# Fitting a nanobody to a bacterial nucleotidyltransferase domain

A site that mixes nonpolar patches with charged groups poses a double problem: a binder must cover the former while finding partners for the latter. Here the target was a bacterial nucleotidyltransferase domain-containing protein, and the binder was a nanobody. All structures and effects on binding were computed, from a prediction model's assessment of the interface, and none was measured.

Target sequence: MKQLLHEKWLYNKFEMAAIKVPTIDKRKRIPQKAIDQVVQQIVEKFKPQKIILFGSYARGDFRRESDLDILVVMDTPLREIDQSLEIYRHLNVMFGLDLVVYTPEHLQERFDTQDWFVRDILKEGKVLYDAKTAKDRLATPVKRKSRFPKL

Starting nanobody: QVQLVESGGGLVQAGDSLRLACAASGITLSIFSIGWFRQAPGKEREYIARIGRDGSSTYYADSVKGRYTISRDNAKNTAYLQMNSLKPEDTANYYCAANLNNLRSFKEEDFGYWGQGTQVTVSS

Numbering runs sequentially along each chain, without an antibody scheme. The site comprised a helix bearing target I81, D82, L85, Y88 and R89, a strand bearing D98 and V100, and neighbors including F54, R110 and F117. Each mutant was made from the best design so far, called the parent sequence, and every swap refers to the binder.

## The CDR3 loop and its partners

A98->L + D110->K + G112->Y was expected to weaken binding greatly. Binder D110 had formed a salt bridge with target R110, G112 had hydrogen-bonded through its backbone to target R79, and A98 had grazed target I81. The mutant had no reliable pose. Charge reversal and added bulk were both plausible causes, but could not be separated.

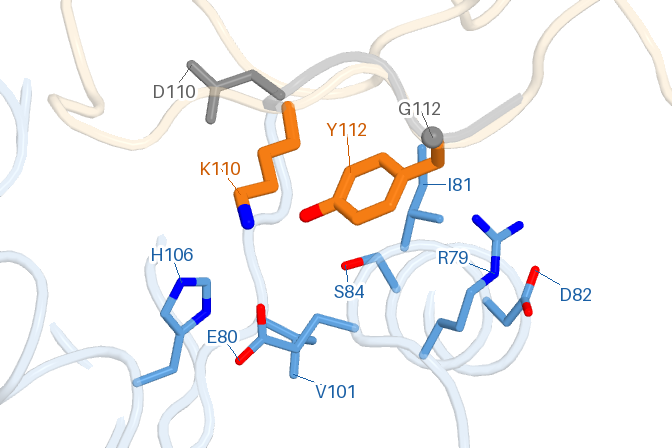
D110->K and G112->Y overlaid on the parent's pose near target R79, I81 and D82, with old side chains gray, new ones orange and target residues blue. In every panel, a dashed line is a polar contact in that particular model; the text counts only contacts that most of the models share.

Against the parent sequence, L100->M was predicted to leave binding about the same. Methionine lay against target S84, L85 and Y88 as leucine had, suggesting that either flexible nonpolar side chain suited this patch. The swap was not kept.

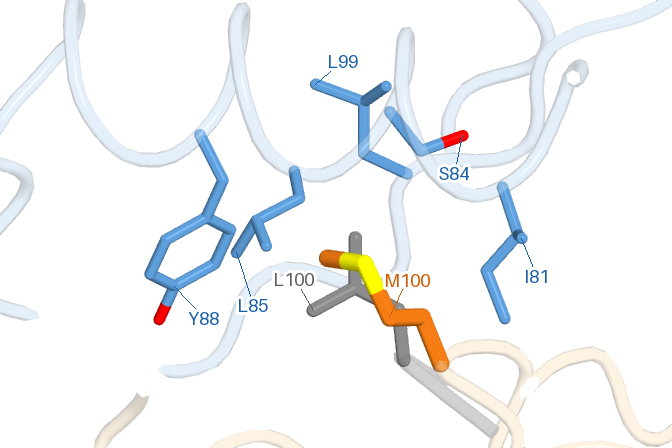
L100->M beside target S84, L85 and Y88.

If L103->W + K107->Y was made, the binder was predicted to bind worse. Tryptophan still touched target F54 and F117 but lost D98, and tyrosine gave up the lysine's salt bridge to target D115. Binder D110 also lost target R110. New packing by binder R104 and F106 apparently did not compensate.

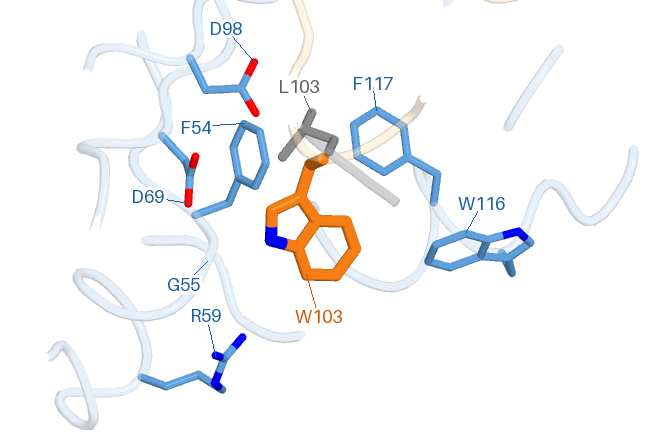
L103->W among target F54, D98 and F117.

With Y113->I, the binder held the target far less firmly in the prediction. The tyrosine had rested on target I81 and hydrogen-bonded to D82, whereas the mutant could not be placed with confidence. Isoleucine offers neither a flat ring nor a hydroxyl, so nonpolar character alone seemed insufficient here.

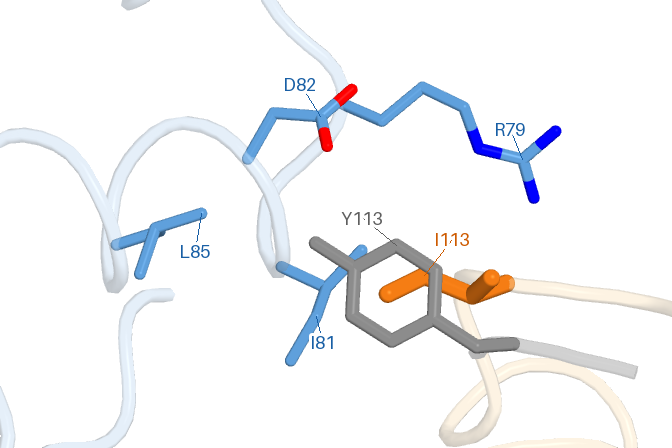
Y113->I near target R79, I81, D82 and L85.

With I31->F + N101->D + K107->R in place, the modelled binder fell far short of the parent sequence and had no dependable pose. Binder I31 had touched target Y88, N101 had lain against target D98 and V100, and K107 had paired with target D115. An aspartate beside D98 may have been repelled, although no swap was isolated.

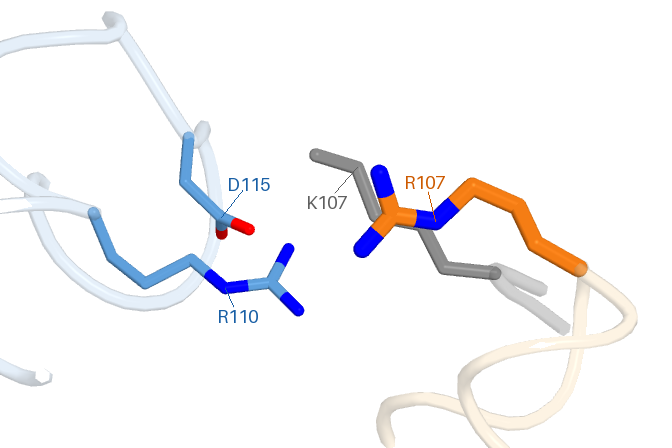
K107->R near target R110 and D115.

K107->F + Y113->Q was expected to weaken binding severely, and no credible complex emerged. The swaps removed the charge that paired with target D115 and the ring that covered target I81. Glutamine can hydrogen-bond, but probably could not replace that packing.

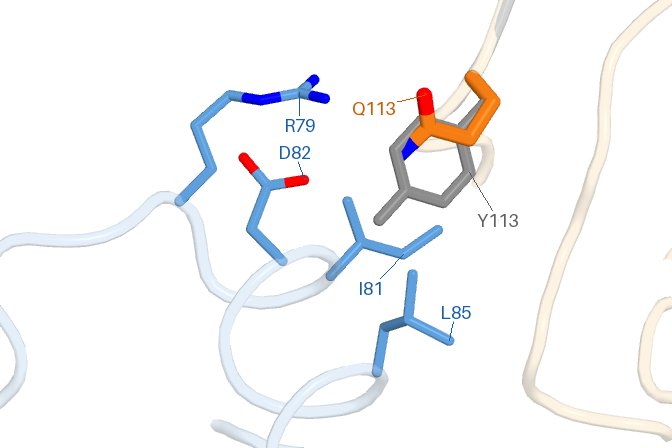
Y113->Q overlaid on the parent's pose near target I81, D82 and L85.

## CDR1, CDR3 and the target's helix

Against the parent sequence, G26->F was predicted to bind about equally well. Its hydrogen bond to target R89 survived, as suited a bond made by the backbone, and the new ring found no partner. The swap was dropped.

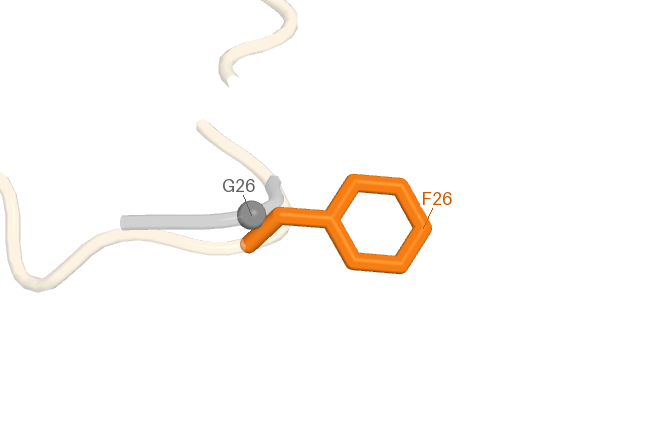
G26->F, with no target residue close enough to be drawn.

If N102->A + K107->M + Y113->R was made, predicted binding became far worse, with no trustworthy pose. Binder N102 had reached target D98 through its backbone, which alanine could in principle also do. The mutant lacked both the lysine facing target D115 and the tyrosine on target I81, and offering arginine to target D82 did not rescue it.

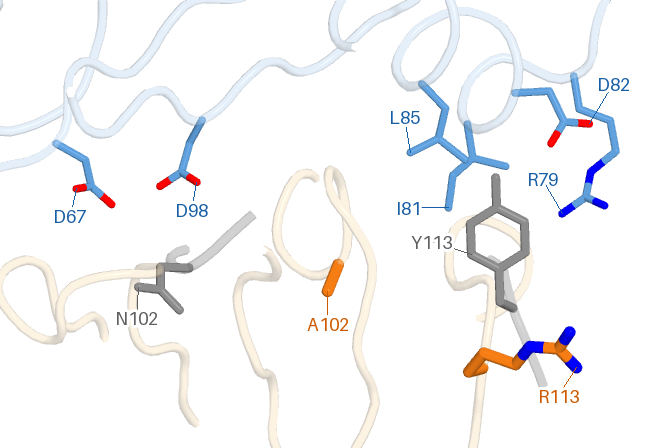
Y113->R and N102->A with target I81, D82 and D98.

With Y113->F, the modelled binder held the target less firmly. The ring packed against target I81 and L85, but the hydrogen bond to D82 disappeared with the hydroxyl. Since isoleucine had fared much worse, the ring and the hydroxyl each appeared to contribute.

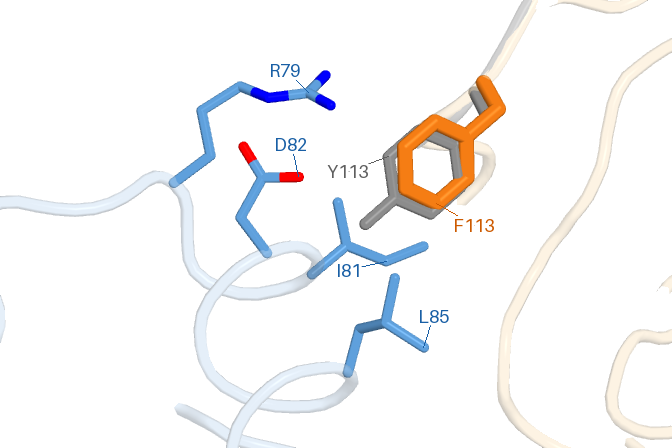
Y113->F beside target I81, D82 and L85.

With F32->L in place, the binder was predicted to outperform the parent sequence. Phenylalanine had only brushed target L85, and leucine made no lasting target contact. However, binder I27 now reached target L85 and binder L100 reached target I81, while some contacts were lost, including the bridge from binder K107 to target D115. The smaller residue may have let its neighbors settle against the helix. This mutant became the parent sequence.

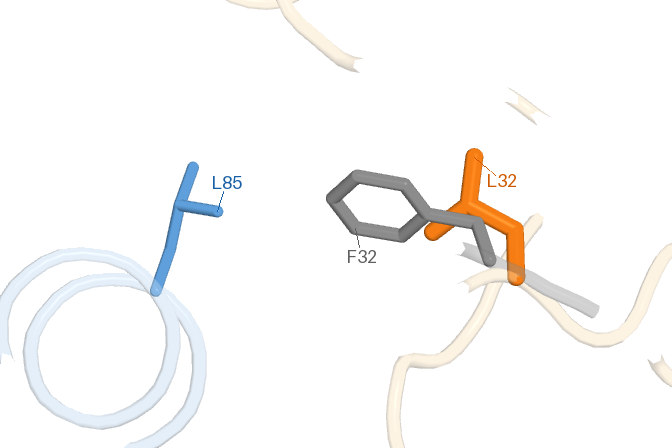
F32->L near target L85.

I27->W + R53->K + L100->M was expected to improve binding. Tryptophan extended the contact with target L85 to Y88 and R89, as a broad ring can along a helix. In CDR2, lysine paired with target D67 and D98, where this parent's arginine had reached only D67. Methionine added target Y88 to its contacts with I81, S84 and L85. The pose shifted, and binder N101 and N102 gained hydrogen bonds to target D98 and D69, respectively, while binder G26 let go of target R89. No swap could be credited alone, and all three were carried forward.

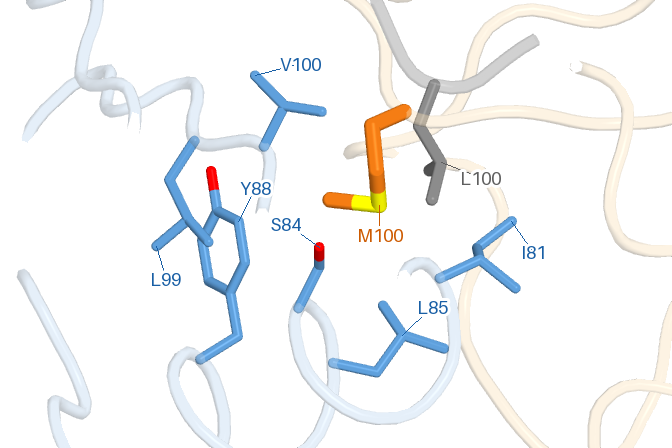
L100->M among target I81, S84, L85 and Y88.

Against the new parent sequence, S30->N + E109->T was predicted to make a far poorer binder, whose placement was uncertain. Binder S30 had no stable target contact, whereas E109 had formed a salt bridge with target R110. Losing that charge was the more obvious explanation, though an effect on CDR1 remained possible.

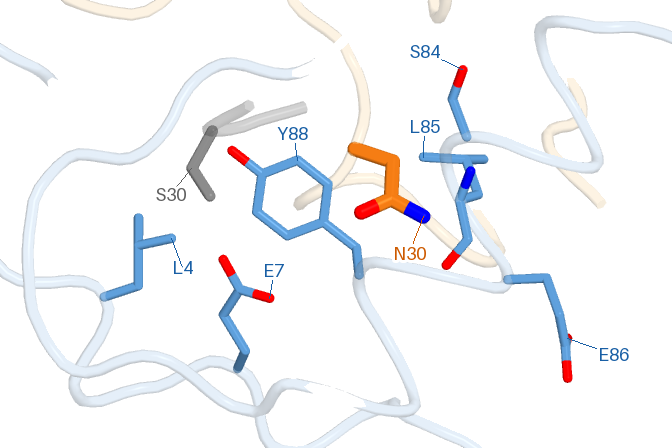
S30->N overlaid on the parent's pose near target L85, E86 and Y88.

## The target's strand and its surroundings

If S30->P + N101->F + L103->F was made, the binder was predicted to bind far worse. Binder F101 touched target V100 but gave up the asparagine's hydrogen bond to D98. Binder F103 kept target V100 and F117, lost Y102 and added F54, while P30 made no regular contact. Binder M100 and N102 also lost contacts, so the rings may have crowded their neighbors, or proline may have distorted CDR1.

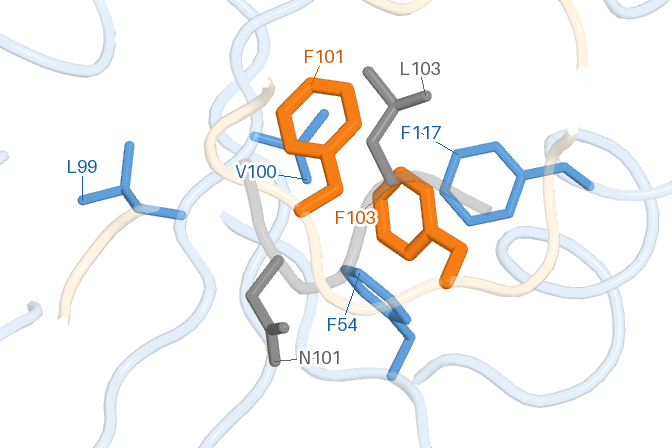
L103->F and N101->F near target F54, V100 and F117, with the parent overlaid on the new pose.

With N99->Q + L103->V, the binder held the target more firmly in the model. Glutamine, like asparagine, scarcely reached target I81. Valine kept target V100 and F117 but lost Y102, and binder M100 gained target V100. A smaller side chain may have allowed a closer fit, although the contacts did not clearly explain the gain. Both swaps entered the parent sequence.

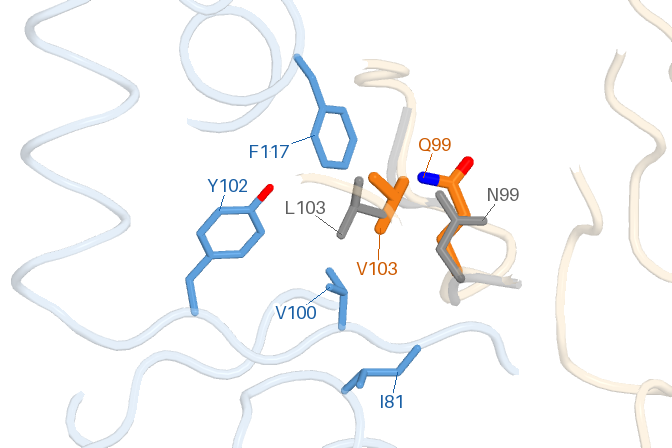
L103->V and N99->Q with target I81, V100, Y102 and F117.

With W27->D + G112->K in place, the binder was predicted to underperform the parent sequence by a wide margin, and no convincing pose was found. Aspartate removed the ring lying on target L85 and R89. Lysine added bulk and charge where glycine's backbone had bonded to positively charged target R79. Either could have been responsible.

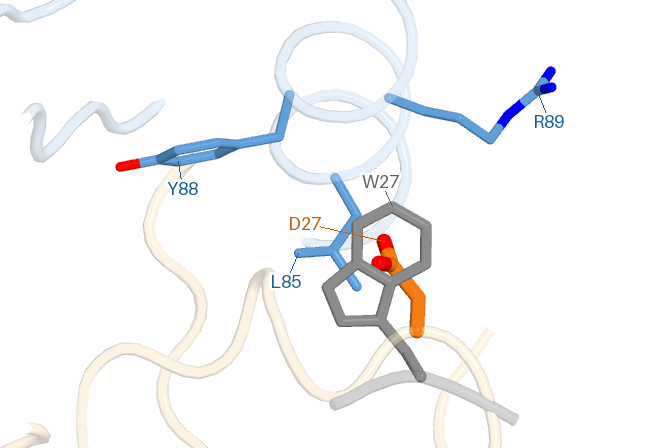
W27->D overlaid on the parent's pose near target L85, Y88 and R89.

N101->H + R104->N was expected to weaken binding. Histidine still touched target D98 but lost the hydrogen bond, and the shorter N104 hardly reached target F117, on which arginine had rested. Binder S105 also lost its hydrogen bond to target D115. A restored bridge from binder K107 to target D115 evidently did not offset these losses.

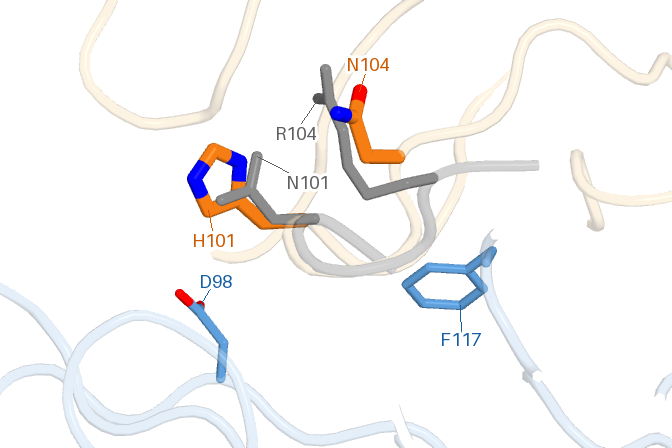
R104->N and N101->H near target D98 and F117.

## What this target wants

The best design combined I27->W + F32->L + R53->K + N99->Q + L100->M + L103->V. It had a confidently modelled interface and was predicted to bind far better than the starting nanobody.

Final nanobody: QVQLVESGGGLVQAGDSLRLACAASGWTLSILSIGWFRQAPGKEREYIARIGKDGSSTYYADSVKGRYTISRDNAKNTAYLQMNSLKPEDTANYYCAAQMNNVRSFKEEDFGYWGQGTQVTVSS

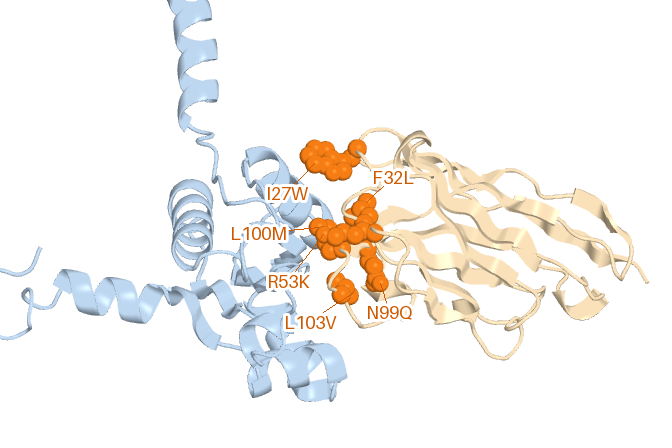
The final complex, with the target pale blue, the binder pale orange and side chains that differ from the start shown as orange spheres.

Along the target's helix, the predictions favored nonpolar cover from binder W27, I31 and methionine or leucine at 100, with leucine preferred to phenylalanine at 32. The clearest preference was for tyrosine at 113, whose ring covered target I81 while its hydroxyl bonded to D82.

Around the strand, the favored design used binder K53 against target D67 and D98, N101 and N102 to hydrogen-bond to target D98, a compact V103 against target V100 and F117, and the long R104 on target F117. Acidic binder E109 and D110 paired with target R110, and binder G112 offered its backbone to target R79.

The predictions argued most directly against replacing binder Y113. Less certainly, because these swaps came in combination, they disfavored aromatic rings at binder 101 and 103, acids at 27 and 101, large side chains at 112, and loss of the negative charge at 109 or 110.